A protein surface that mixes charged and amide side chains with glycine, alanine and proline poses a double problem: a binder must replace the water around the polar groups while fitting closely over residues that offer little to grip. The site here is such a surface, made mostly of helices and loops, on an acyl-CoA thioester hydrolase from Pseudomonadota.

Target sequence: MKPSADSRSDYFWFTQMSTKFQDNDIYGHLNNNIHSQFIDNAVNLFLHQEGGLNMADDPIIGLIVNSGCDYFKELGWPEHQNIDVGVRVNKIGRSSVQYAAALFAPGDDEAAAQGHFTHVWIDRESRAAVEIPPALRSAMESVLRKTE

Starting antibody Fv, VH and VL: VH: EVQLLESGGGLVQPGGSLRLSCAASGFTFDRNLASWVRQAPGKGLEWVSSISAIEDITYYADSVKGRFTISRDNSKNTLYLQMNSLRAEDTAVYYCARRLLGGSGGTQAMHVWGQGTTVTVSS VL: QAVLTQPASLSASPGASASLTCTLRSGINVGSYYIYWYQQKPGSPPQYLLRYYSDSNKQQGSGVPSRFSGSKDASANAGILLISGLQSEDEADYYCMIFYSSTYVFGGGTKLTVL

Computed backbone of the complex, before any changes:
């Protein structure tokens, strides 16, 4: 079963990202990998800005253990010079968290693309799973999808 | 609107126990991380413990690990700190603090603080 | 060595500016941290003032006057709280805070006296 496009109201933290000429394929659409890059960048910005993640100094890292992305509408430069990226958390455990993120053209309520991936948080040196630290957990909880 | 009120402080001998409570109004503890922060007389602020909104994950400063237990009771909208094996250096005003939900920024900020409850550990 | 160091006290005149510093321990780069600031008046709990990461990434607490602002001094490895147009009600203790090594860490605090 194919998922349907999410709406903006399904996401709880937003950032704007710019497209570039180099992001296009020869048909004027974003290259396949660009959607995943925007999603990854948006989630990492969220973790840094709201969760206090400092990749240079923190002894923990998020290891991606699964991912997926669905595409619904074409995006491209220069028609979509700015893209809105919404972020949420689908579920959160002791050491694991599944994020979802979606790309929206300005003015559109339906996602042009949406993806998800799961982090397992590990100690950088030992590589063992660790408990998500309180600031990161607080940020993740602040954008948690309501299951009502 | 949003208010926190601590209680349960008092005078206790070294080695004794106390349980602190923090009653909340205008929000619920099941929505965000909640914390205890203490301040010894004439000293600065020290984070003590936090509990997550989801999965009841608990966090402790090294100085209190194994002696203090944070918990909450969502039916009473109350945060607790069970303090055992108390020492003179645990003497402080204990504050309950949390972030606000739904705001921009400040995820690690402690936006709402209670008035504090005083714990004195003395022979 | 303390993670965050603040001067114990600072005095300034009404109407002047005060620059309160929060210096990070050697080996911890201030450029990589959100710096949170709190004000505490005698007999009262702390109150959140603001956070600062960069000029494009900062946040003023609700109801906090614009004369309070944050900055960083990279050469001193310090976060800065600037209070301009000092008023008598600004006399208080000021604490910085960061999230470091999986914990919340406060500075020792600076007592600001407005004379």
């Amino acid at each position: 079963m194919k998922p349907s496009a999410d709406s903006r109201s399904d996401y709880f933290w937003f950032t704007q990202m710019s497209t570039k000429f180099q992001d296009n394929d020869i048909y004027g659409h974003l290259n396949n990998n660009i959607h995943s890059q925007f999603i990854d960048n948006a989630v990492n910005l969220f973790l840094h800005q709201e969760g206090g993640l400092n990749m240079a100094d923190d002894p923990i890292i998020g290891l991606i253990v699964n991912s997926g992305c669905d595409y619904f509408k074409e995006l491209g430069w220069p028609e979509h010079q700015n893209i809105d990226v919404g972020v949420r958390v689908n579920k959160i455990g002791r050491s694991s968290v599944q994020y979802a993120a979606a790309l929206f053209a300005p003015g559109d309520d339906e996602a042009a693309a949406q993806g998800h991936f799961t982090h397992v948080w590990i100690d950088r040196e030992s590589r063992a799973a660790v408990e998500i630290p309180p600031a990161l957990r607080s940020a993740m909880e602040s954008v948690l999808r309501k299951t009502e | 609107e949003v208010q926190l009120l601590e209680s349960g402080g008092g005078l206790v001998q070294p080695g004794g126990s106390l349980r602190l409570s923090c009653a909340a109004s205008g929000f619920t503890f099941d929505r965000n991380l909640a914390s205890w922060v203490r301040q010894a007389p004439g000293k600065g602020l020290e984070w003590v413990s936090s509990i997550s909104a989801i999965e009841d994950i608990t966090y402790y400063a090294d100085s209190v690990k194994g002696r203090f237990t944070i918990s909450r009771d969502n039916s009473k909208n109350t945060l607790y700190l069970q303090m055992n094996s108390l020492r003179a250096e645990d003497t402080a005003v204990y504050y309950c603090a949390r972030r606000l939900l739904g705001g921009s920024g400040g995820t690690q900020a402690m936006h709402v603080w209670g008035q504090g409850t005083t714990v004195t550990v003395s022979s | 060595q303390a993670v965050l160091t603040q001067p114990a006290s600072l005095s300034a005149s009404p109407g002047a500016s005060a620059s309160l510093t929060c210096t990070l321990r050697s080996g911890i780069n201030v450029g990589s941290y959100y710096i949170y600031w709190y004000q505490q008046k005698p007999g009262s709990p702390p109150q959140y003032l603001l956070r600062y990461y960069s000029d494009s990434n900062k946040q003023q607490g609700s109801g906090v006057p614009s004369r309070f602002s944050g900055s960083k001094d990279a050469s001193a490895n310090a976060g800065i709280l600037l209070i301009s147009g000092l008023q008598s009600e600004d006399e208080a203790d000021y604490y910085c805070m960061i999230f470091y090594s999986s914990t919340y860490v406060f500075g020792g605090g600076t007592k600001l006296t407005v004379l």

Numbering runs sequentially along each chain. Each design is made from, and compared with, the best so far, called the parent sequence. All structures and changes in binding are computed rather than measured.

Q: The starting Fv cannot be placed reliably on the target, so the contacts of VL Tyr34, in CDR-L1, are unknown. Does VL Y34N make a better or a worse binder?

A: A worse binder, by prediction. Its placement is also uncertain, though the loss of aromatic surface and reach may matter.

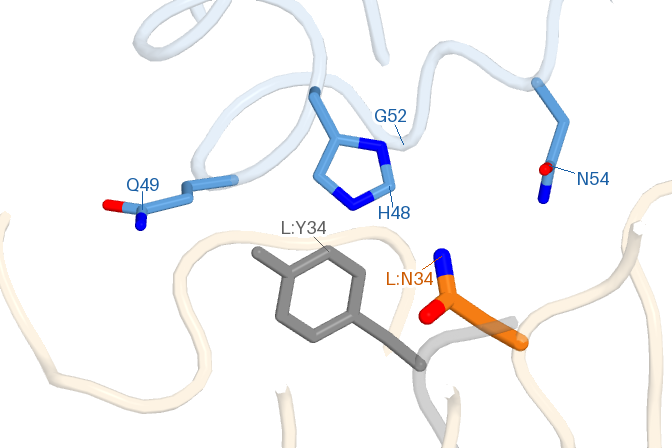
VL Y34N with target His48, Gln49 and Asn54, showing the old side chain in gray, the new in orange and target residues in blue. Only one of the repeated predictions is pictured each time, with dashes for its possible hydrogen bonds; the discussion ignores those that don't recur across predictions.

Q: VH Ile57, in CDR-H2, likewise has no assignable partners. What does VH I57R do to complex formation?

A: Complex formation is predicted to be disfavoured. A branched hydrocarbon becomes a long cation, but no dependable structure shows why that hurts.

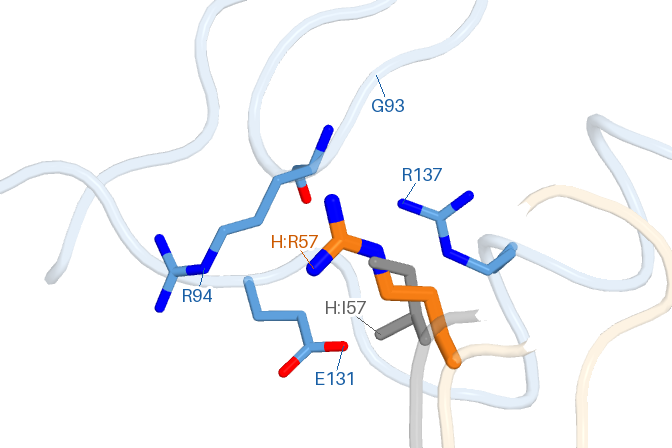
VH I57R with target Arg94, Glu131 and Arg137.

Q: Does VH S52R, which replaces a small CDR-H2 residue of unknown contacts, outperform the parent sequence?

A: No, it is predicted to underperform. The binding geometry stays unresolved; arginine may simply be too large.

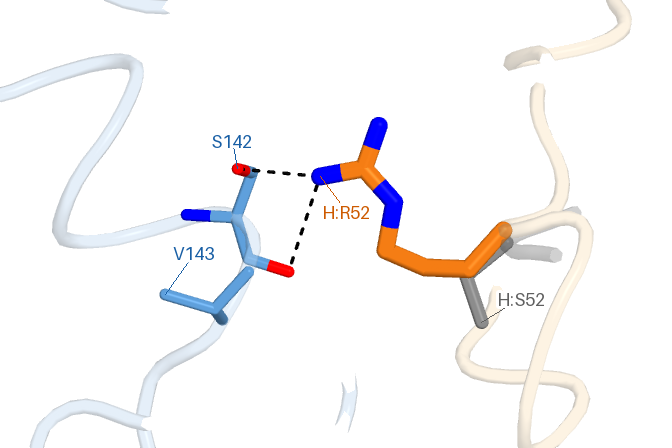
VH S52R with target Ser142 and Val143, the old binder overlaid on the new pose.

Q: VH S52E puts the opposite charge at the same serine. Is binding tighter, looser or the same?

A: Looser, as modelled, again without a trustworthy structure. Since both charges lose, the position may prefer something small and neutral.

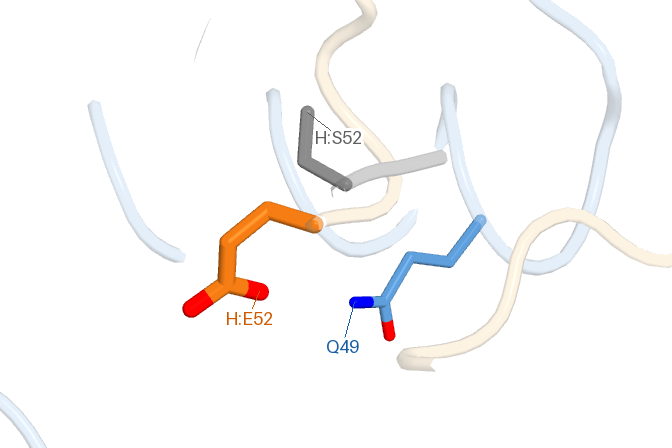
VH S52E with target Gln49, the old binder overlaid on the new pose.

Q: VL F99G removes a CDR-L3 ring whose neighbours are uncertain. Does this design hold the target more tightly?

A: Seemingly not; its predicted grip loosens. No contacts can be assigned, but glycine gives up nonpolar surface and may make the loop floppier.

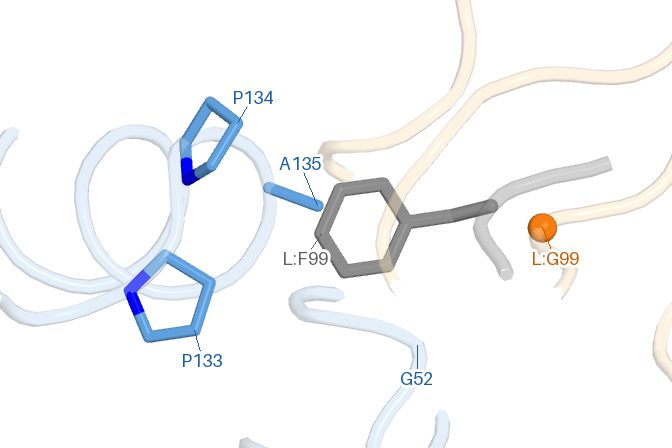
VL F99G with target Gly52, Pro133, Pro134 and Ala135.

Q: VH I57D puts an acid at the still unplaced Ile57. Is binding increased, decreased or unchanged?

A: Decreased, in the prediction, with the geometry still unclear. Arginine and aspartate both lose here, hinting that isoleucine's shape or nonpolar character is useful.

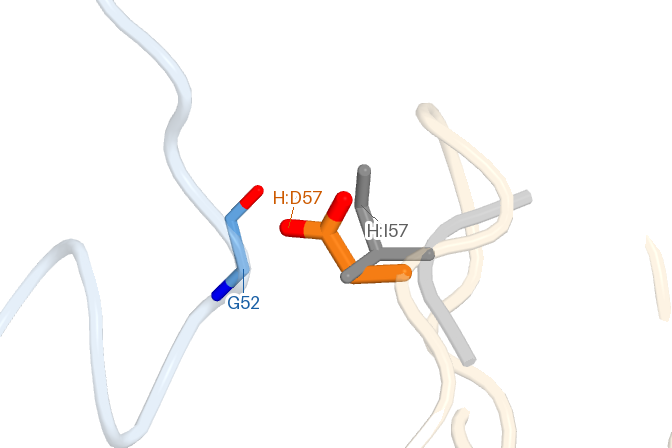
VH I57D with target Gly52, the old binder overlaid on the new pose.

Q: The partners of VL Tyr33, in CDR-L1, are also undetermined. Does VL Y33D give a better or a worse binder?

A: A worse one is predicted. Trading a broad ring for a short acid may cost packing, though no reliable model confirms this.

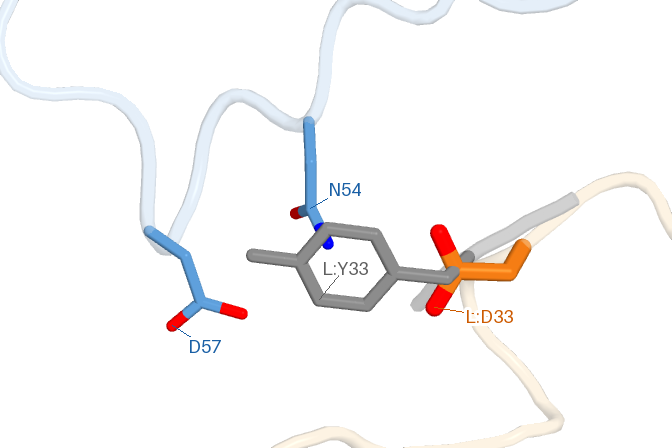
VL Y33D with target Asn54 and Asp57.

Q: VH Leu101 lies in CDR-H3, its contacts unknown. How does VH L101Y affect complex formation?

A: Complex formation is predicted to be strongly favoured, and this design becomes the parent sequence. The Fv now takes a definite position, yet VH Tyr101 only grazes target Ser142. That contact hardly explains so large a gain; the ring may instead help shape the loop.

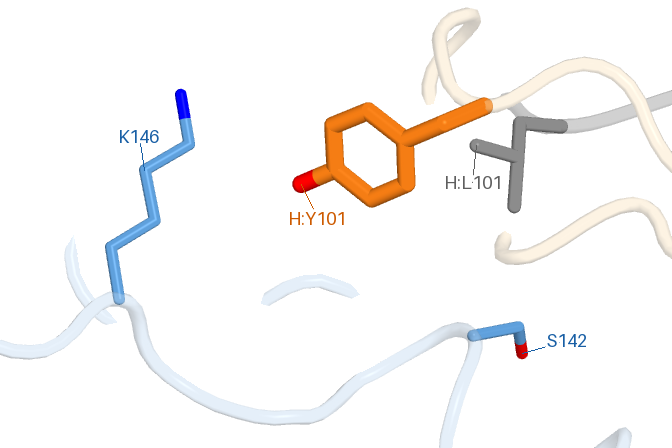
VH L101Y with target Ser142 and Lys146.

Q: In CDR-L3, VL Phe99 rests against target Gly51, Gly52 and Ala135, and VL Thr103 against target Pro134. Does VL F99Y together with VL T103I outperform the parent sequence?

A: No, it is predicted to underperform badly, and the Fv loses its defined placement. An added hydroxyl or a bulkier isoleucine may crowd this close-fitting patch, but neither substitution can be blamed alone.

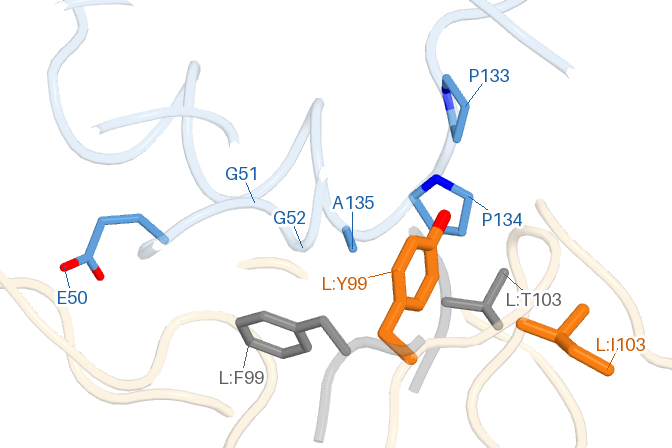
VL F99Y and T103I with target Gly51, Gly52, Pro134 and Ala135.

Q: VH Ile57 now lies against target Arg94 and Arg137. What is the verdict on VH I57W: tighter, looser or the same?

A: Far looser, by computation, with no settled binding mode. Nonpolar character alone seems insufficient. Taken with the charged variants, this suggests that a compact hydrocarbon best suits the aliphatic stems of these arginines.

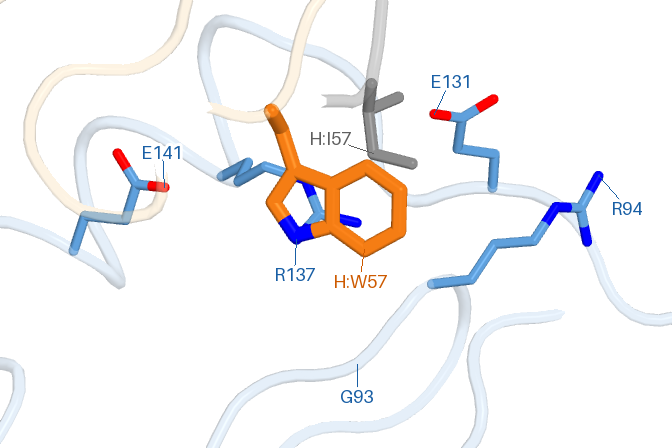
VH I57W with target Arg94, Glu131 and Arg137.

Q: VH Ile54, in CDR-H2, touches target Ile92, Glu141 and Leu144, and its backbone hydrogen-bonds to that glutamate. Does VH I54M hold on more tightly?

A: Seemingly not; its modelled grip loosens greatly and its position becomes uncertain. Methionine is also nonpolar, so the missing feature may be isoleucine's stiffer, branched shape.

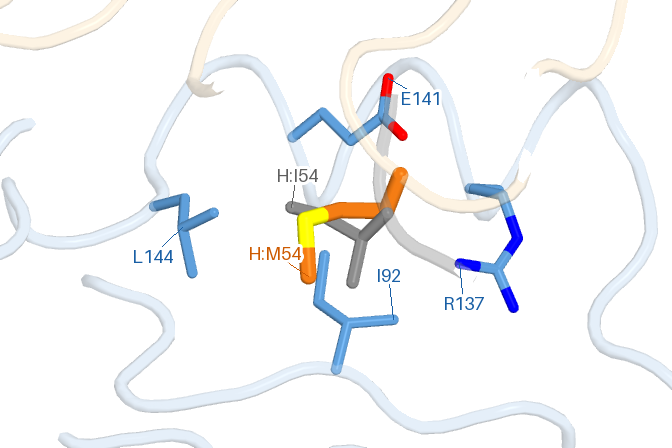
VH I54M with target Ile92, Glu141 and Leu144.

Q: VH Tyr101 just brushes target Ser142. Is binding increased, decreased or unchanged by VH Y101W?

A: Sharply decreased, in the prediction. Tryptophan makes fuller contact with target Ser142, so the contacts do not explain the loss. Tyrosine beats both leucine and tryptophan, perhaps because it fits its own loop better.

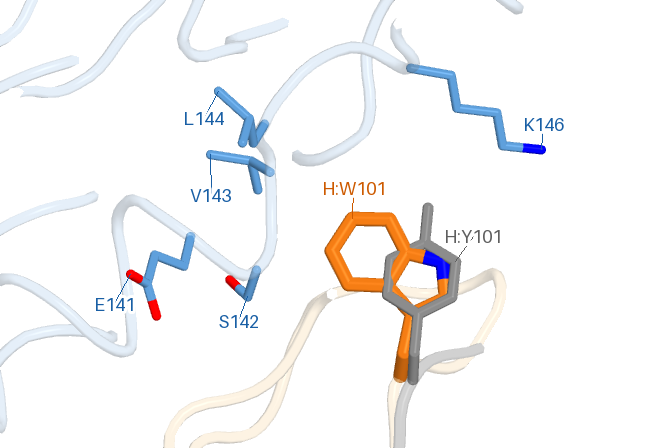
VH Y101W with target Glu141, Ser142 and Lys146.

Q: VH Arg99, in CDR-H3, only skims target Ser138, while VL Ser32, in CDR-L1, lightly meets target His48 and Asn54. Do VH R99N and VL S32T together make a better or a worse binder?

A: A far better binder, as predicted, and both substitutions enter the parent sequence. VH Asn99 hydrogen-bonds to target Ser138, and VL Thr32 bonds to target Asn54 through both backbone and side chain. Well-matched neutral polar groups plausibly help, though the credit cannot be divided.

The Fv also shifts. VH Ser52 and the VH Ile54 backbone gain hydrogen bonds to target Arg137, and the VH Thr107 backbone gains one to target Glu50. VH Tyr59 loses its bond and packing with target Arg137, and VL Phe99 leaves target Gly51.

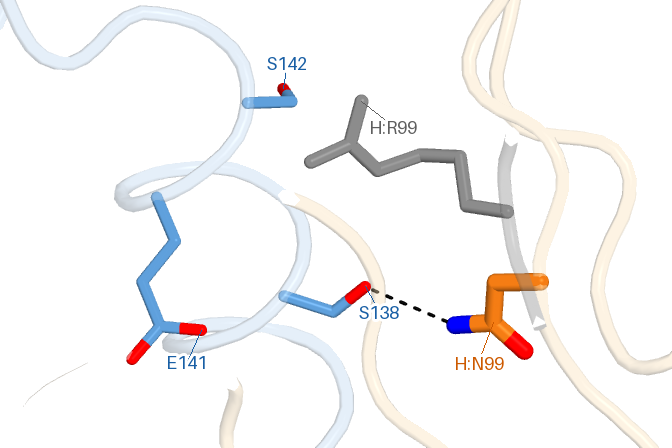
VH R99N with target Ser138, Glu141 and Ser142.

Q: VL Phe99 now covers target Gly52, Pro133, Pro134 and Ala135. What does VL F99L do to complex formation?

A: Complex formation is predicted to be favoured, and the substitution is carried forward. Leucine keeps only target Gly52 and Ala135. Elsewhere, VH Gln108 gains hydrogen bonds to the backbones of target Glu50 and Ala135, and VH Tyr59 regains its bond to target Arg137. VH Ser52 and Ile54 lose their bonds to that arginine, and VH Ile54 parts from target Ile92.

Leucine may retain packing that glycine cannot supply while leaving its neighbours more room than a ring does.

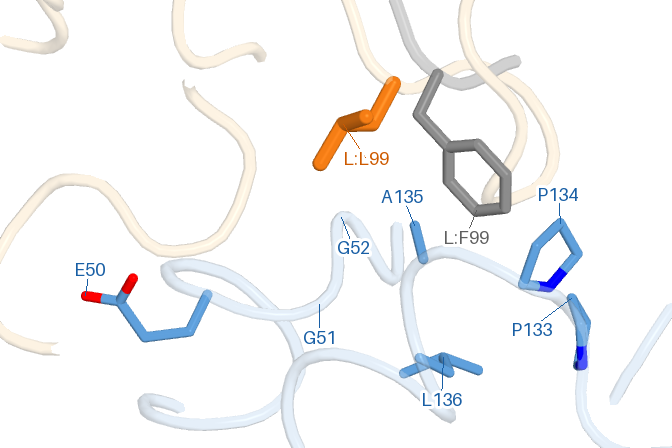
VL F99L with target Gly52, Pro133, Pro134 and Ala135.

Q: VL Tyr34 lies against target His48 and Gln49 and hydrogen-bonds to the latter. Does VL Y34P outperform the parent sequence?

A: No, it is predicted to underperform. Proline scarcely reaches target Gln49, and VL Ile28 loses target Asp57, although VH Ile54 recovers target Ile92. Like asparagine, proline probably cannot replace a long ring that both packs and hydrogen-bonds.

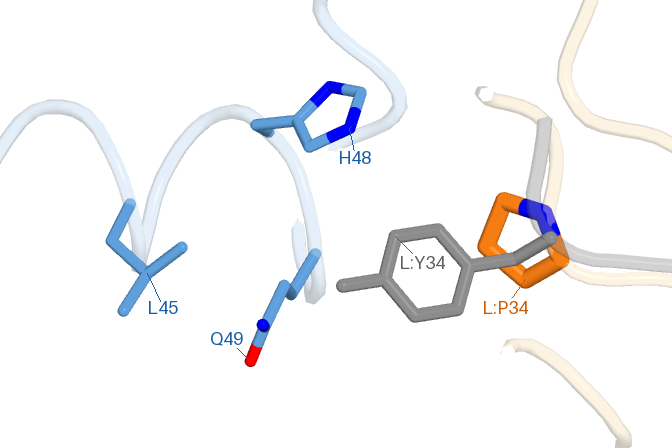
VL Y34P with target Leu45, His48 and Gln49.

The best design overall carries VH R99N, VH L101Y, VL S32T and VL F99L. It is predicted to bind far better than the start, with a confidently modelled interface.

Final sequence: VH: EVQLLESGGGLVQPGGSLRLSCAASGFTFDRNLASWVRQAPGKGLEWVSSISAIEDITYYADSVKGRFTISRDNSKNTLYLQMNSLRAEDTAVYYCARNLYGGSGGTQAMHVWGQGTTVTVSS VL: QAVLTQPASLSASPGASASLTCTLRSGINVGTYYIYWYQQKPGSPPQYLLRYYSDSNKQQGSGVPSRFSGSKDASANAGILLISGLQSEDEADYYCMILYSSTYVFGGGTKLTVL

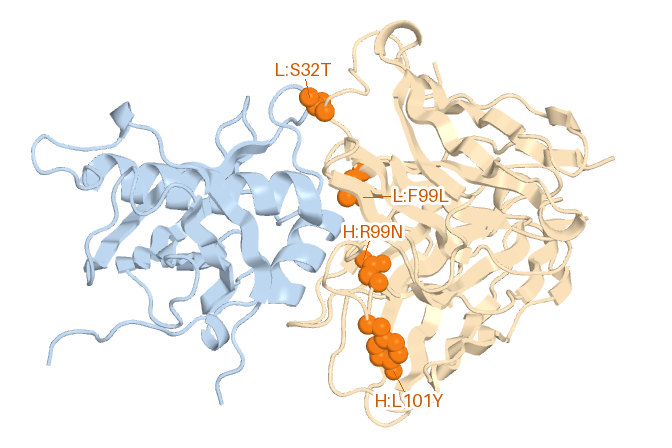
The whole final complex, with the target pale blue, the binder pale orange and side chains that differ from the start as orange spheres.

On this target, the predictions favour modest side chains over the glycine, proline and alanine patch. VL Leu99 covers target Gly52 and Ala135, VL Ser102 meets target Pro133 and Leu136, and VL Thr103 and VH Leu33 meet target Pro134. In CDR-H2 they favour small, neutral VH Ser52 and branched hydrocarbons, with VH Ile54 against target Glu141 and Leu144 and VH Ile57 against target Glu131 and Arg137.

For the polar groups, they mostly favour neutral hydrogen-bonding partners: VH Asn99 for target Ser138, VL Thr32 for target Asn54, and VH Thr107 and Gln108 for target Glu50, which also forms a salt bridge with VL Arg51. Tyrosines combine packing with hydrogen bonds, VL Tyr33 bonding to target Asp57, VL Tyr34 to target Gln49, VL Tyr53 to target His48 and VH Tyr59 to target Arg137. VH Tyr101 is strongly preferred despite making little direct contact.

The predictions argue against charge at VH positions 52 and 57, tryptophan at VH 57 and 101, methionine at VH 54, glycine at VL 99, the VL F99Y and T103I pair, and removing the CDR-L1 tyrosine rings.